# Tuning a nanobody against an Akkermansia lipocalin-like protein

Our target is a lipocalin-like domain-containing protein from Akkermansia: MKFSLFLPALFLLAASCSMQPTPARLSGSWIQPVPGQPGHVQGMQLLPDGRAVSINMHTLLYQGWQLDGSRLILTGKSMGNGNSSLFTATSTIDSLSRNTLILNTDGTREIYTRMTDADGR

Our starting nanobody, numbered sequentially along its chain: EVQLQASGGGLVQAGGSLRLSCAASRSLSSFDRMGWYRQAPGKQRELVASIHFRGITAYPDSVKGRFAISRDNAENTVYLQMNSLKPEDTAVYYCNTETFRGDEFWGQGTQVTVSS

Modelled complex:
Amino acid sequence: MKFSLFLPALFLLAASCSMQPTPARLSGSWIQPVPGQPGHVQGMQLLPDGRAVSINMHTLLYQGWQLDGSRLILTGKSMGNGNSSLFTATSTIDSLSRNTLILNTDGTREIYTRMTDADGR
Amino acid sequence: EVQLQASGGGLVQAGGSLRLSCAASRSLSSFDRMGWYRQAPGKQRELVASIHFRGITAYPDSVKGRFAISRDNAENTVYLQMNSLKPEDTAVYYCNTETFRGDEFWGQGTQVTVSS
């Protein structure tokens, strides 16, 4: 009896494109362009000890991060007009490679690029 | 220049719901943060909800679990869903935006009155 070989190659290619998230792979500085400001970047530094630090952001001051499977949990302060509130945000990691991180927070997707050694790591 | 048009206020019974809208004259993608504030007579203006460009939201304890901020980028509109309203929620509600440069813009207020 001959079995069919109808395995879709498309599934295999998609599965091989994203790394499994680990704290070591997520640690580092992740940046994106500032909307409307060419040449300026913003983002987050994820430290190995679980601290997070905002990069060139004034309204979201990150404080901590942890990984729960494929979910990135960020904590910090939301700032504006002399007010602050603590936040906890859970993002799904839609994609992770050496130099690209794609996060989805309640339907909002953001693409980050890892800072290179030339950018001061 | 940014123009913000707030609407949707009115009179509602305690325990009821109301949805406020804030239409912006510019794409919402140009804002770092959008928020709703309220001010009752004789009180300071206070934050009740914020949403950041990443979709991260924050609320003070007084409204957490009852109020929800959201946005529709296609309509350039920010919403405040207010549920389980209390007489203490009676105030003029203002929408506000902040650009990535730190410039702030305010809409005119819309009155919310919650009767017992």

Every structure and binding outcome here comes from computation rather than experiment.

## 1. R101Y

We begin in the binder's CDR3, where R101 rests against target Q37. Per the model, R101Y probably impairs recognition severely. No reliable bound arrangement emerges, so we can only guess that this loop contact suits a flexible, charged chain better than a ring.

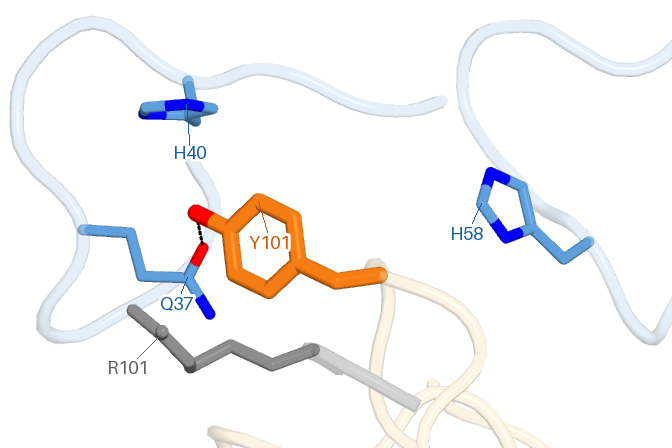
R101Y beside target Q37, H40 and H58, with the old side chain gray, the new one orange and target residues blue. Here and below, any dashes link polar atoms that lie close in one sampled model; some don't hold up in repeat predictions, and the text doesn't count them.

## 2. I56L

Binder I56, in CDR2, nestles among target L60, F87 and A89. With I56L, it is predicted to bind far more loosely, and its placement becomes uncertain. Leucine is just as hydrophobic, so the position of the branch may matter.

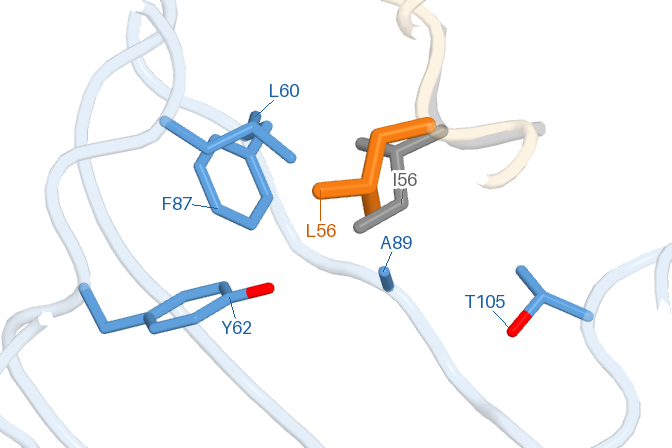
I56L, overlaid on the earlier design's pose, near target L60, F87 and A89.

## 3. R54F

Also in CDR2, R54 hydrogen-bonds to target Y62 and Y112 and leans on E110. R54F is expected to strengthen the complex. The ring gives up those bonds but meets target Q32, Q42, M57, L60 and E110, suggesting that nonpolar contact is worth more here. This becomes our working design.

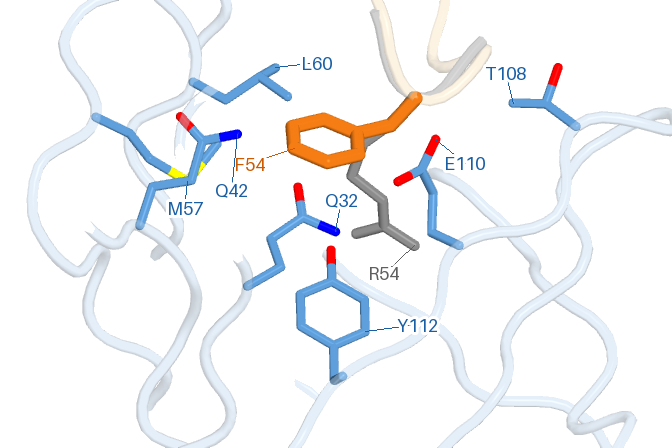
R54F with target Q32, Q42, M57, L60 and E110.

## 4. H52R+I56L

Binder H52, in CDR2, hydrogen-bonds to target T59 and S78 and touches L60, while I56 covers the hydrophobic patch. Carrying H52R+I56L, the binder forms a much weaker predicted interaction, with no dependable pose. I56L was already damaging alone, so we cannot judge H52R.

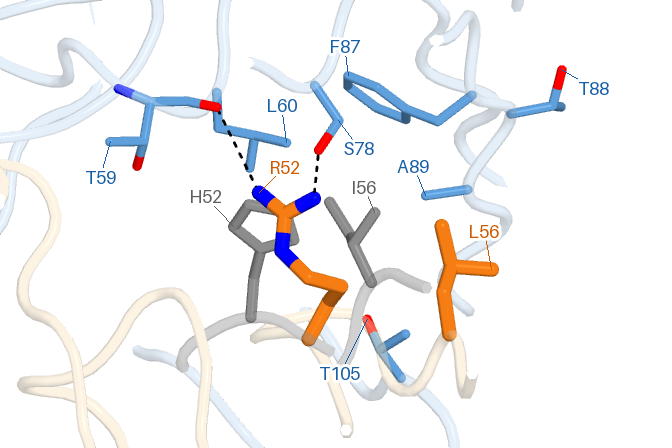
H52R+I56L near target T59, L60, S78 and F87.

## 5. S50T+F53L

In CDR2, S50 hydrogen-bonds to target S78, and F53 lies against target P35 and E110. Incorporating S50T+F53L reduces predicted affinity. T50 only grazes S78, L53 finds no lasting partner, and binder F54 loses target M57 and L60. Either mutation could be responsible.

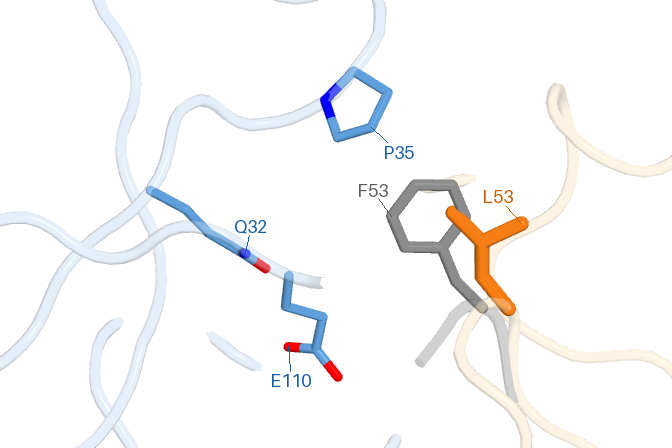
F53L with target Q32, P35 and E110.

## 6. F100H+E104Y

Back in CDR3, F100 touches target V34 and P35, and E104 touches target N81. The computed verdict on F100H+E104Y is greatly reduced binding. H100 keeps its partners, and Y104 adds target G80 and a bond to the N81 backbone. But binder H52 loses its bond to target S78, and binder F53 leaves target E110. The cost may lie there, though we cannot separate the mutations.

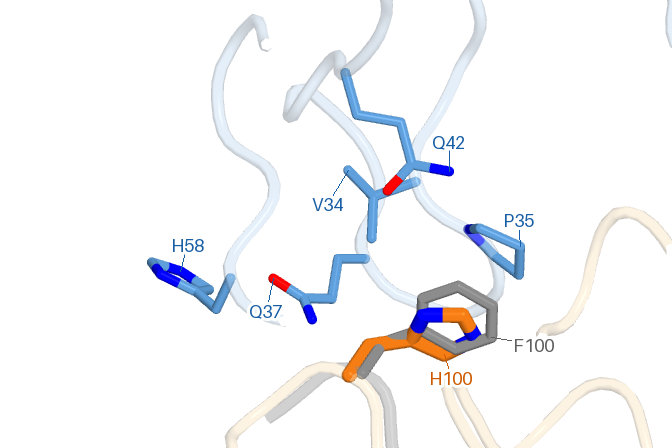
F100H with target V34, P35 and Q42.

## 7. S29R

In CDR1, S29 just brushes target P35. The model says S29R probably impairs recognition sharply. The arginine forms a salt bridge with target E110, but the binder moves, and its R33 loses contact with target T59 and G80. In this setting, the new charge pair seems to come at the expense of the wider fit.

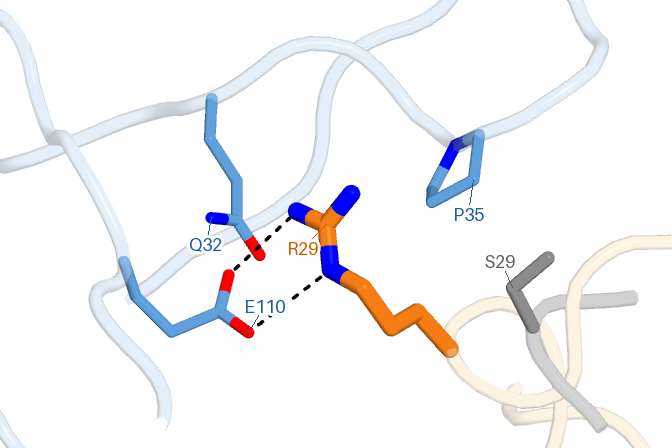
S29R with target Q32, P35 and E110.

## 8. D32F+T57G

Binder D32, in CDR1, hydrogen-bonds to target T59, while binder T57, in CDR2, skims target F87. With D32F+T57G, predicted binding is far looser, and no trustworthy complex appears. Phenylalanine cannot make aspartate's bond, and glycine may loosen the loop; either could contribute.

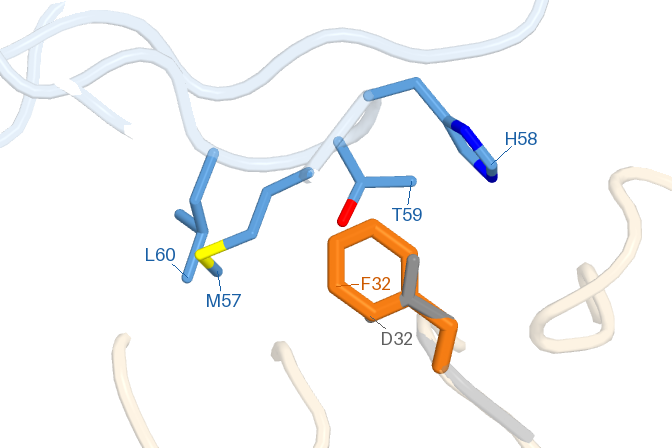
D32F, overlaid on the earlier design's pose, near target M57, H58, T59 and L60.

## 9. F100T

We return to CDR3's F100, lying against target V34 and P35. F100T is expected to weaken the complex greatly. The model cannot place this binder with confidence. Plausibly, threonine is too small and polar to cover that nonpolar stretch of loop.

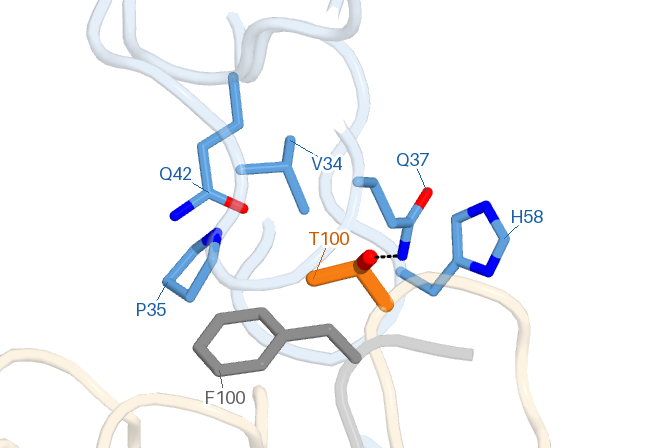
F100T with target V34, P35 and Q42.

## 10. S50Y

Binder S50 offers target S78 a hydrogen bond from a very small side chain. Carrying S50Y, the binder makes a far weaker modelled interaction. The tyrosine touches S78 and bonds to the backbone of target G80, while framework Y37 loses its own bond to that backbone. The bulky ring probably displaces a useful neighbour.

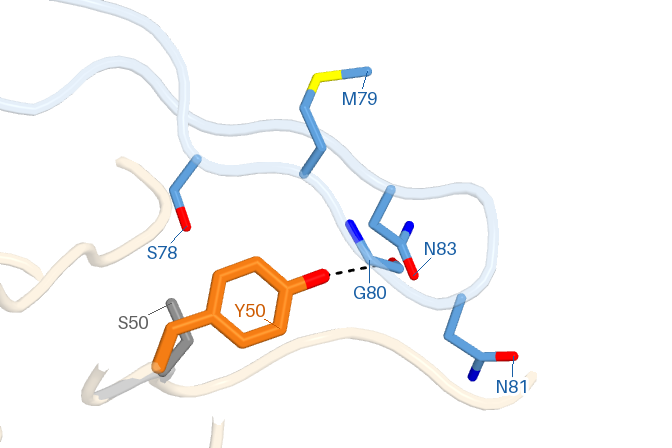
S50Y with target S78, G80 and N81.

## 11. G55V+R101K

CDR2's G55 sits at the fringe of target T105 and T108, and binder R101 touches target Q37. Incorporating G55V+R101K lowers predicted affinity. K101 keeps Q37 and V55 reaches T108, but framework R71 loses its bond to T108, and binder F53 loses target E110. Crowding by valine is possible, though neither mutation is isolated.

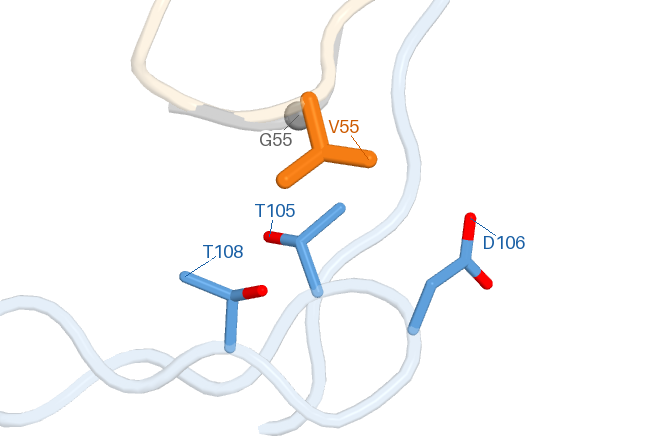
G55V with target T105, D106 and T108.

## 12. F53L

Now we change only binder F53, the ring against target P35 and E110. The model's verdict on F53L is reduced binding. Leucine makes only glancing contact with target P35, T108 and E110, so it probably lacks the ring's reach. This mutation alone could account for the decline in step 5.

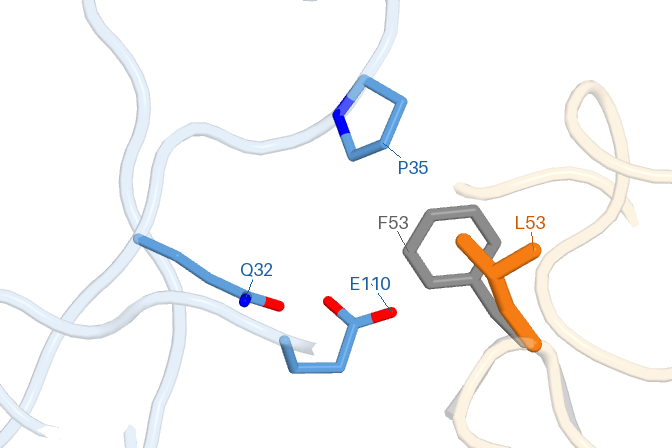
F53L with target Q32, P35 and E110.

## 13. R33M

CDR1's R33 lies along target T59 and G80. Per the model, R33M probably impairs recognition badly. Methionine keeps both partners, so the contacts do not explain the drop. Arginine's charged, hydrogen-bonding tip may matter beside this polar surface.

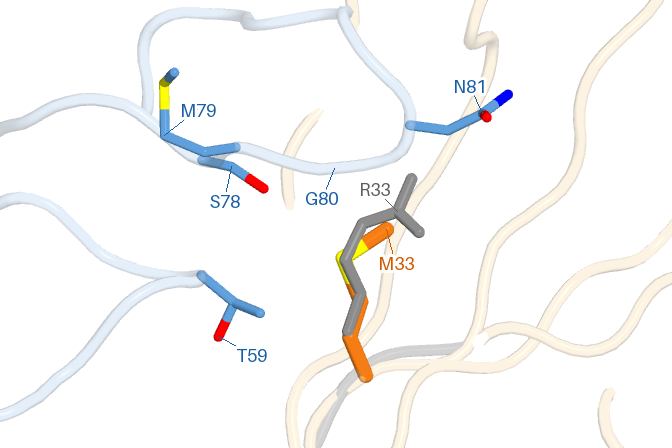
R33M with target T59, S78, G80 and N81.

## 14. R33G+R101T

Here two binder arginines change: R33, against target T59 and G80, and R101, against target Q37. With R33G+R101T, the binder is predicted to hold on much more loosely. G33 hardly reaches the target, T101 meets target V34 instead, and binder H52 and L47 lose target T59 and N83, respectively. Shortening either side chain might unsettle the interface.

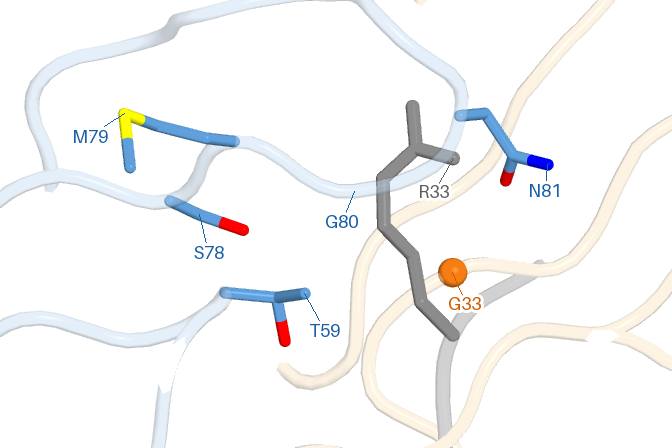
R33G with target T59, G80 and N81.

## 15. E104S

In CDR3, E104 rests against target N81. E104S is expected to strengthen the complex. Serine hydrogen-bonds to N81, and a short, neutral side chain probably fits more easily beside that loop. Our working design now carries R54F+E104S.

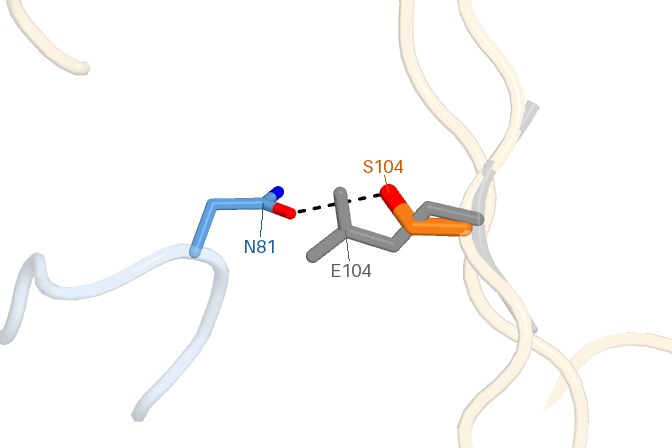
E104S beside target N81.

## 16. S104H

We stay with binder S104 and its bond to target N81. Carrying S104H, the binder forms a much weaker predicted interaction. Histidine still bonds to N81, but the binder repositions, and framework Y37 and L47 lose contact with target N81 and N83, respectively. Size seems to matter even when the bond survives.

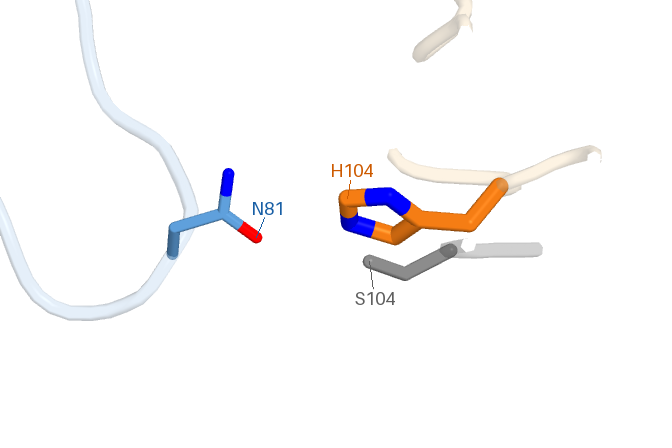
S104H beside target N81.

## 17. S29R+F54P

Binder S29 brushes target P35, while binder F54 spreads across target Q32, Q42, M57, L60, E110 and Y112. Incorporating S29R+F54P boosts predicted affinity. This time R29 merely grazes P35, without the salt bridge. P54 keeps only L60, and binder I56 gains target Y62.

Contacts alone do not explain the gain. Proline may stiffen CDR2 in a useful shape, but we never see it without R29, so the credit belongs to the pair. Both join the working design.

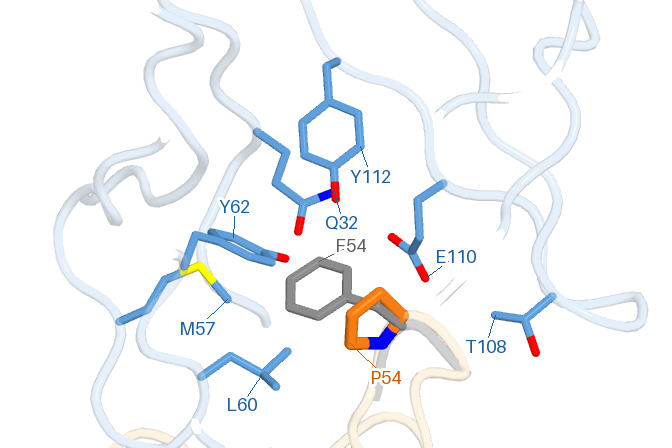
F54P with target M57, L60, Y62 and E110.

## 18. Y59N

At the end of CDR2, Y59 has only marginal contact with target S85. The computed verdict on Y59N is essentially unchanged binding. Asparagine is equally peripheral, which probably explains the tolerance, and new contacts from binder R33 to target S78, M79 and G80 bring no clear benefit. We keep Y59.

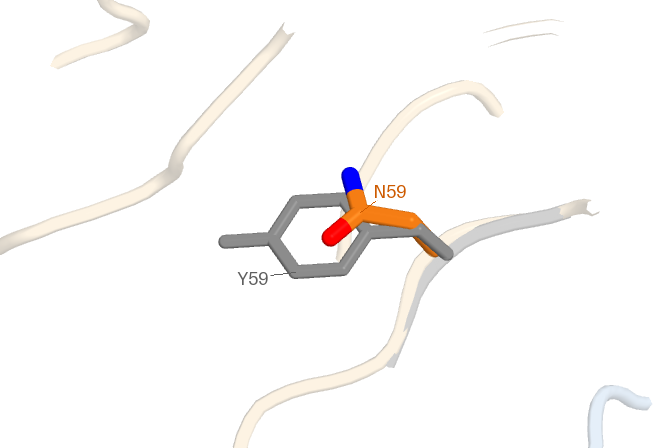
Y59N, with no target residue close enough to draw.

## What this target wants

The best design comes from step 17 and carries S29R+R54P+E104S relative to the start. It is predicted to bind far better, with a confidently modelled interface.

Its sequence is: EVQLQASGGGLVQAGGSLRLSCAASRSLRSFDRMGWYRQAPGKQRELVASIHFPGITAYPDSVKGRFAISRDNAENTVYLQMNSLKPEDTAVYYCNTETFRGDSFWGQGTQVTVSS

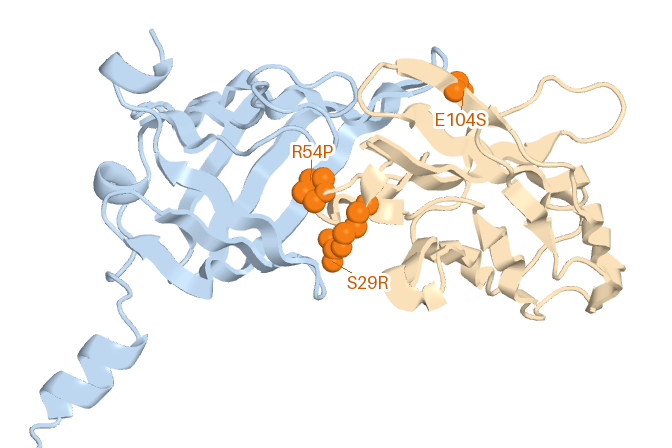
The final complex, with the target pale blue, the binder pale orange and side chains that differ from the start as orange spheres.

The predictions favor a nonpolar CDR2 surface: isoleucine at 56 against target L60, Y62, F87 and A89, an aromatic ring at 53 near target M57 and E110, and an uncharged residue at 54, best as proline paired with R29. In CDR3, they favor F100 over target V34 and P35, with R101 beside target Q37.

The polar contacts worth keeping run from binder D32, R33 and H52 to target T59, S78 and G80, and from binder R71 to target T108, although only R33 among these is changed on its own. Binder Y37, N96, S104 and W106 surround target N81, where a small polar side chain at 104 does best.

The predictions discourage bulk at binder positions 50 and 104, trading away the rings at 53 and 100, and even mild-looking swaps such as I56L or R33M. Throughout, a new hydrogen bond or salt bridge appears to help only when the rest of the interface stays seated.